Editing an antibody against a bacterial nucleotidyltransferase domain protein

The starting design was an antibody Fv that sat against a mostly helical face of a bacterial nucleotidyltransferase domain-containing protein, with VH across the helices and VL reaching a neighbouring loop. Every structure here, and every gain, loss or tie, was computed rather than measured.

Target: MAEELTPTPASARHLTEVRRIVLAGLRGYRARLYLFGSWAKGTASRNSDIDVAVWPEEPIPRHVLSAIREALDESRVLYPVDLVDLSEAPARLRERVMREGRPWND

Starting design: VH: QVQLLQSGAELVRPGASVTLSCKASGYNIKSLNIHWVKQTPVRGLDWIGAFYSKEGSAASNQKVKGRAILTADKSSSTAYMELRSLTSEDSAVYYCTRLHIVLGKSVWGTGTTVTVSS VL: DVLMTQTPLSLPVSLGGQASISCRSSQSLVYGNGDSNLEWYLQKPGQSPKLLIYKVSDRFSGVPDRFSGSGSGTDFTLKISRVETEDLGVYYCFQHFKLPFTFGGGTKLEIK

Numbering is sequential along each chain. Binder residues carry VH or VL, and the rest belong to the target.

VH Y52 rested on H63 and S66, and VH N33 hydrogen-bonded to S66 and E70. Salt bridges joined VH E55 to R69, VH K54 to D73, and VH R98 to E70 and E74. VH V102 and VH L103 covered a nonpolar patch around I21, A67 and A71, while VL met R27, Y29, E58 and H63.

Trial 1, VL Y31N, scored below the starting design, our first incumbent. The tyrosine had lain against Y29 and E58, whereas asparagine touched G28 and hydrogen-bonded to the R27 backbone. The new bond apparently could not make up for the shorter reach.

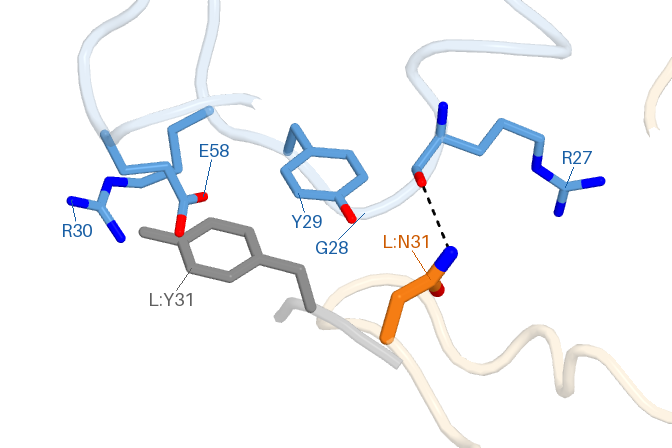
VL Y31N is shown with the old side chain gray, the new one orange, and target R27, G28, Y29 and E58 blue. Throughout, dashed lines are the polar contacts of just the one model drawn; the description keeps to bonds found in a majority of the models.

In trial 2, VH L103I left predicted binding about the same. Leucine had contacted I21, A71 and E74, while isoleucine only grazed A71. Neighbouring VH V102 picked up A24 and I68, perhaps compensating. The leucine stayed.

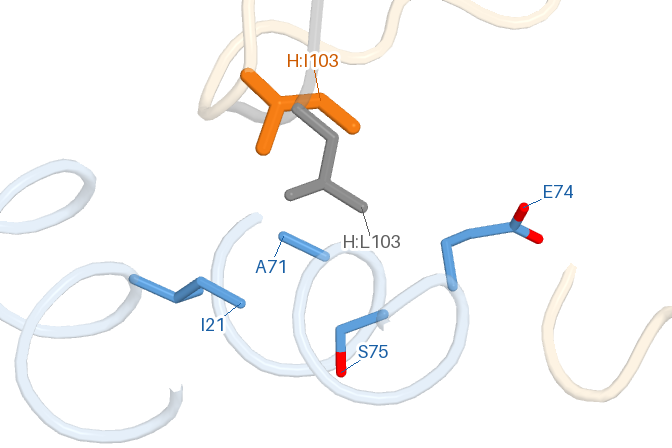
VH L103I is shown with target I21, A71 and E74.

Trial 3, VH V102Y, was predicted to diminish binding. Valine had fitted against A67 and A71, but tyrosine lay on A24 and G25, and VH L103 lost E74. The ring was probably too bulky for the valine's place against the helix.

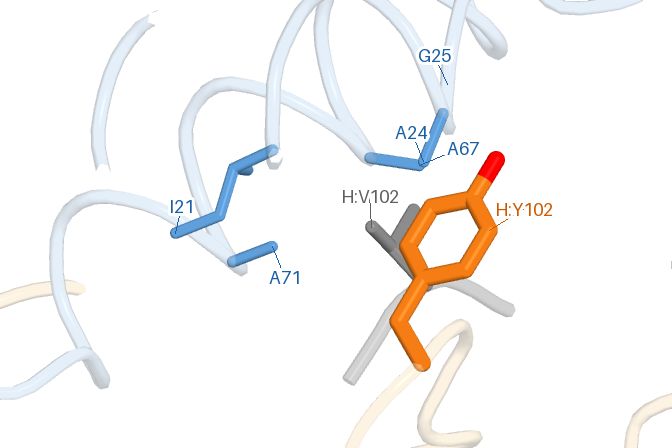
VH V102Y appears beside target A24, G25, A67 and A71.

VL G34P, in trial 4, scored about level with the incumbent and was not kept. Glycine had only brushed R27 and G28, and proline made no lasting contact, so there seemed little to lose.

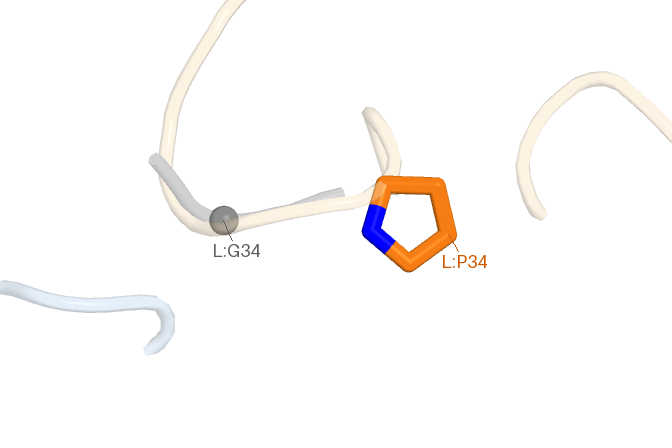
VL G34P is shown with the old binder laid onto the new pose and no target residue close enough to draw.

Trial 5 made VH Y52V and scored far below the incumbent. Tyrosine had leaned on H63 and S66, and with valine the antibody could not be placed reliably. The broad ring may have helped seat the binder.

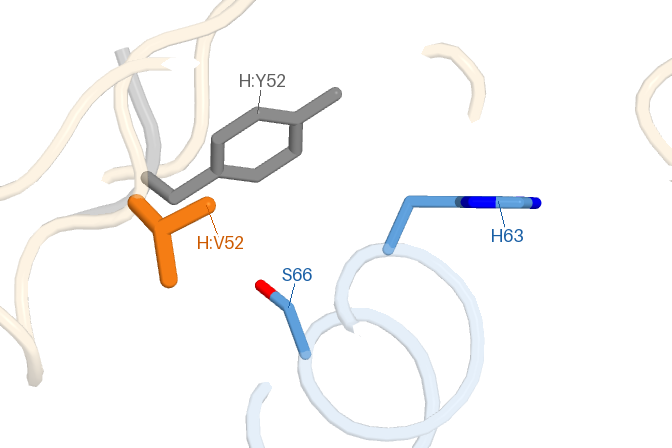
VH Y52V is shown with target H63 and S66.

Trial 6 paired VH N33A with VH E55A and was predicted to diminish binding greatly. The alanines removed side chains that had bonded to S66, E70 and R69, and no dependable pose emerged. That polar network probably mattered, though the two losses could not be separated.

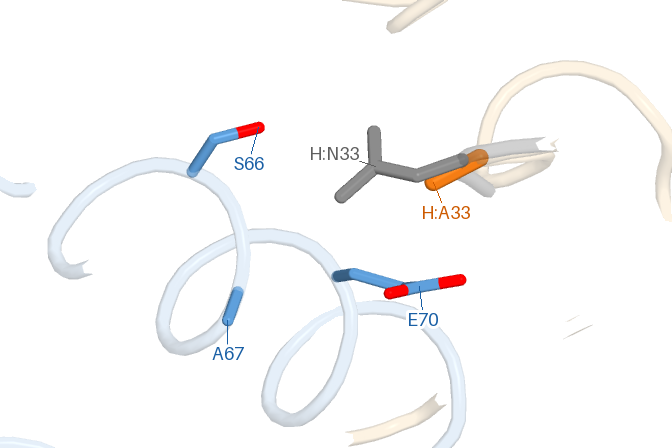
VH N33A appears with target S66, A67 and E70, the variant laid onto the earlier pose.

In trial 7, VH L103F and VL Y31R together were predicted to boost binding. Phenylalanine held no consistent contact where leucine had met I21, A71 and E74. Arginine kept the tyrosine's contact with Y29, added G28 and formed a salt bridge with E58, while VL N33 gained hydrogen bonds to R27 and G28. The contacts pointed toward the arginine, but this trial alone could not assign credit. Both edits entered the new incumbent.

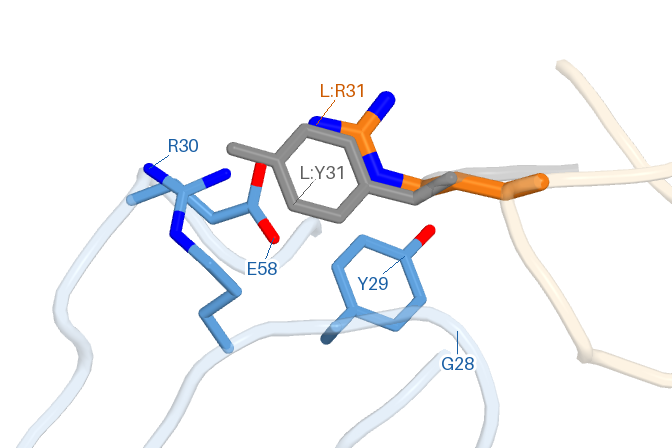
VL Y31R is shown with target G28, Y29 and E58.

Trial 8, VH Y52K, scored far below that incumbent. Tyrosine had been resting on S66, and lysine left the pose uncertain. Since neither a short branched side chain nor a long charged one replaced it, the aromatic shape seemed important.

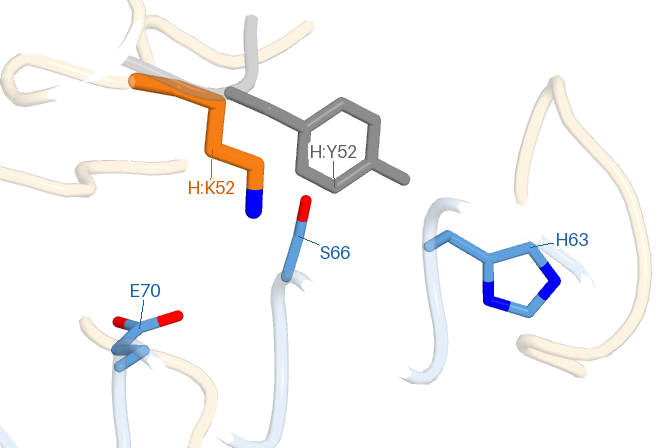
VH Y52K appears beside target H63, S66 and E70.

The reversal VL R31Y, trial 9, was predicted to diminish binding. Tyrosine touched G28 but gave up Y29 and the E58 salt bridge, and VL N33 and VL D35 lost their bonds to R27. With VH F103 still present, this isolated a benefit from arginine, which may have steadied the surrounding loop.

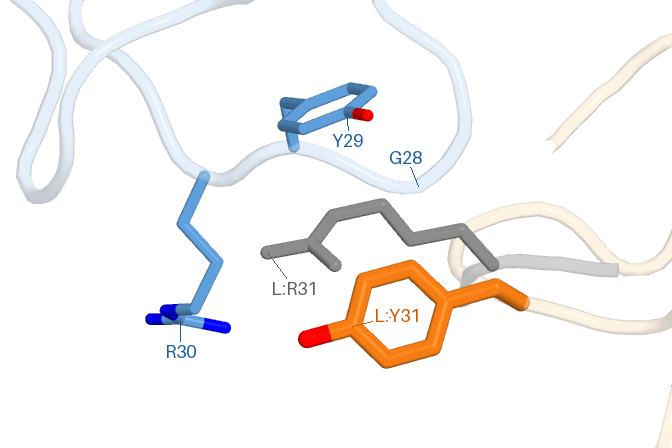
VL R31Y is shown with target G28, Y29 and R30, the old binder laid onto the new pose.

With VH E55R, trial 10 scored far below the incumbent. Glutamate had hydrogen-bonded to S66 and paired with R69. Arginine paired with D73 instead, and the antibody sat differently. Repulsion from R69 plausibly disrupted the original fit.

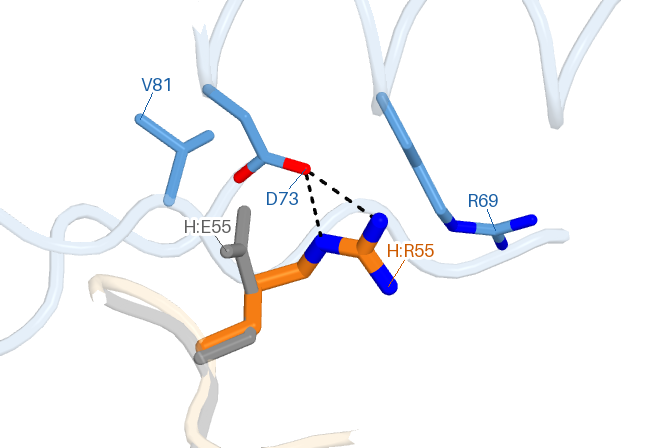
VH E55R appears with target R69, D73 and V81, the old binder laid onto the new pose.

Trial 11, VH N33D, was predicted to diminish binding sharply. Asparagine had touched and hydrogen-bonded to E70. Aspartate bonded to S66 and, through its backbone, to E70, but put a negative charge beside that glutamate, and VH E55 lost hold of S66. With the shape nearly unchanged, charge was the likely cause.

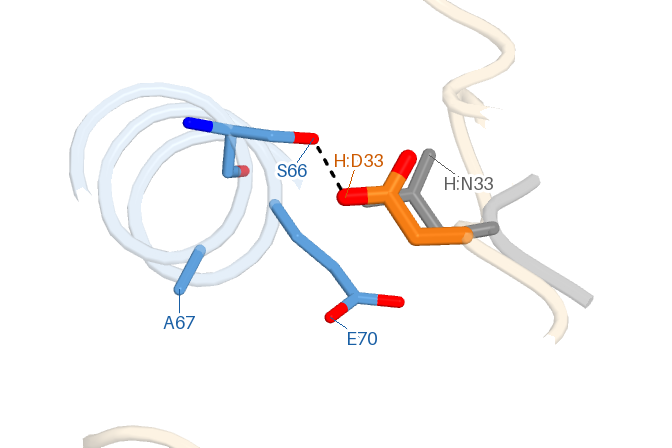
VH N33D is shown with target S66, A67 and E70.

Trial 12 combined VH S57T with VL F97Y and scored below the incumbent. Threonine lost the serine's hydrogen bond to R62, while tyrosine kept the bond that the phenylalanine's backbone had made to H63. VL N33 also let go of R27 and G28. Either edit could have been responsible.

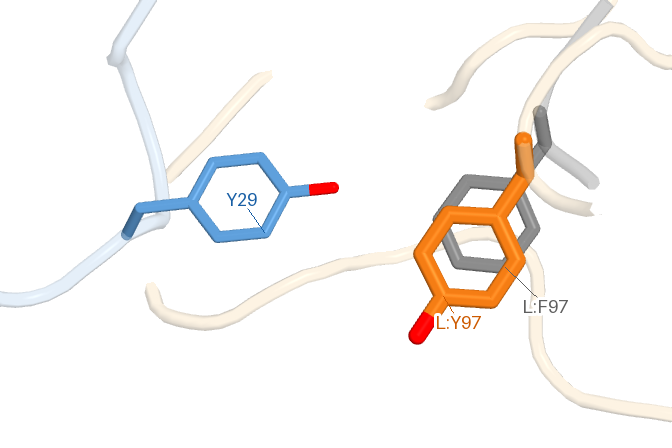
VL F97Y appears beside target Y29.

Predicted binding hardly moved with VH L99F in trial 13. Leucine had only skimmed E70, and phenylalanine found no regular partner, so the extra bulk seemed to add nothing. It was not carried forward.

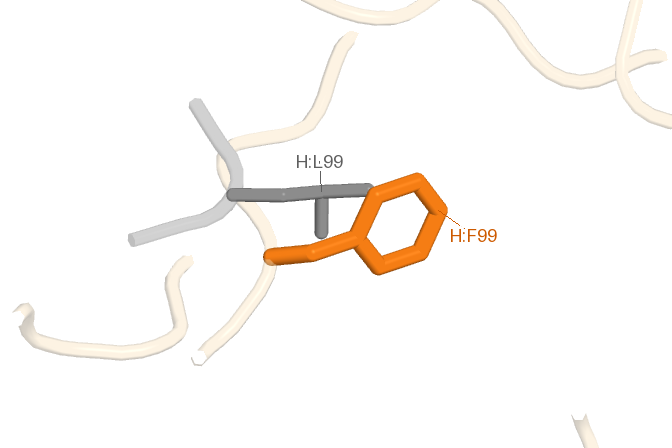
VH L99F is shown with no target residue close enough to draw.

Trial 14, VL K98Q, scored above the incumbent and replaced it. Neither lysine nor glutamine consistently touched the target, so direct contacts did not explain the gain. Elsewhere, VH H100 met A71, VH V102 met A24, and VL R31 traded its E58 salt bridge for a hydrogen bond to Y29, while VL hydrogen bonds to G28 and H63 disappeared. Removing the charge may have let the interface resettle.

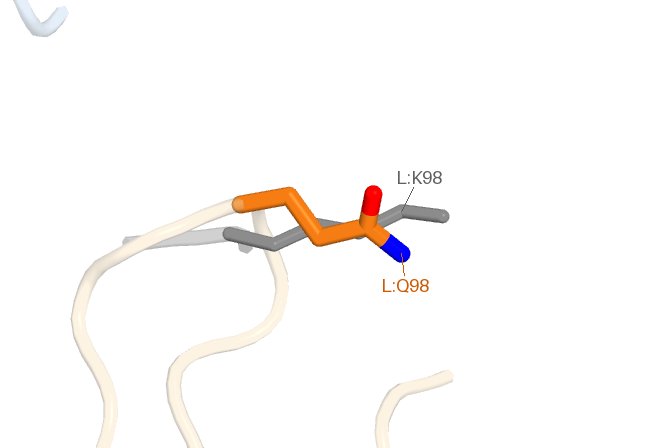
VL K98Q is shown with no target residue within drawing range.

VH F103H and VL G32M, together in trial 15, were predicted to diminish binding. By then the phenylalanine lay against I21, A24 and A71, and histidine kept only A71. Methionine, like the glycine before it, made only glancing contact around G28. VH H100 and VH V102 also lost packing. A more polar ring may have suited the nonpolar patch poorly, but neither edit was tested alone.

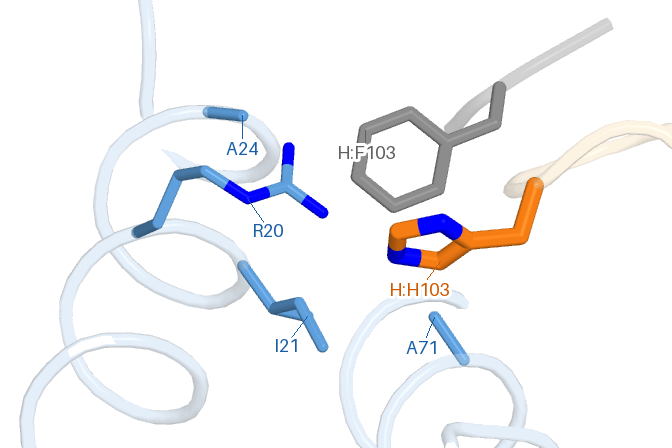
VH F103H appears with target I21, A24 and A71.

Trial 16, VH L32F, scored below the incumbent. Both side chains merely grazed E70, but VH H100 lost A71, and VH V102 lost A24 and I68. The larger ring may have disturbed their loop.

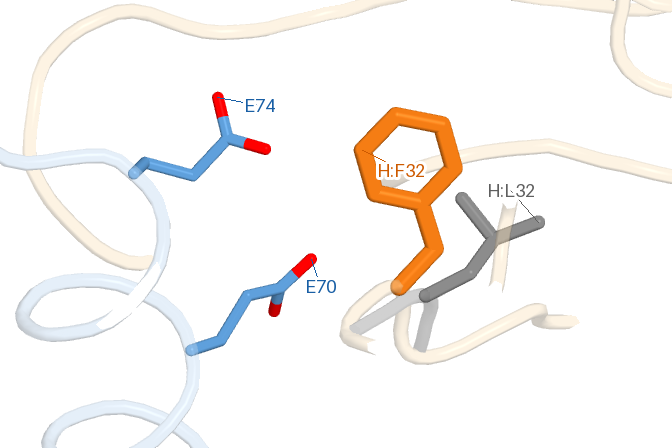
VH L32F is shown with target E70 and E74.

The best design overall was therefore the one from trial 14, carrying VH L103F, VL Y31R and VL K98Q. It scored far above the start, and its interface was predicted with moderate confidence.

Final design: VH: QVQLLQSGAELVRPGASVTLSCKASGYNIKSLNIHWVKQTPVRGLDWIGAFYSKEGSAASNQKVKGRAILTADKSSSTAYMELRSLTSEDSAVYYCTRLHIVFGKSVWGTGTTVTVSS VL: DVLMTQTPLSLPVSLGGQASISCRSSQSLVRGNGDSNLEWYLQKPGQSPKLLIYKVSDRFSGVPDRFSGSGSGTDFTLKISRVETEDLGVYYCFQHFQLPFTFGGGTKLEIK

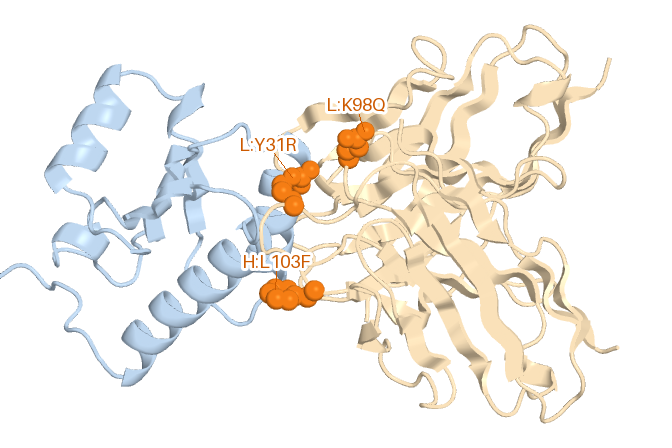
The final complex is shown with the target pale blue, the binder pale orange and the changed side chains as orange spheres.

So what did this target want? Along the helix from H63 to E74, the predictions favored an aromatic ring at VH 52, a neutral hydrogen-bonding amide at VH 33 and an acid at VH 55 facing R69. VH K54 and VH R98 paired with the target's acids, though neither was varied. Over the nonpolar patch, they favored a compact hydrophobic residue at VH 102 and accepted leucine, isoleucine or phenylalanine at VH 103. They preferred arginine at VL 31, beside G28 and Y29, and glutamine over lysine at VL 98, apparently for indirect reasons. They argued against extra bulk at VH 32 or VH 102, and most strongly against removing the ring at VH 52 or placing a like charge beside R69 or E70.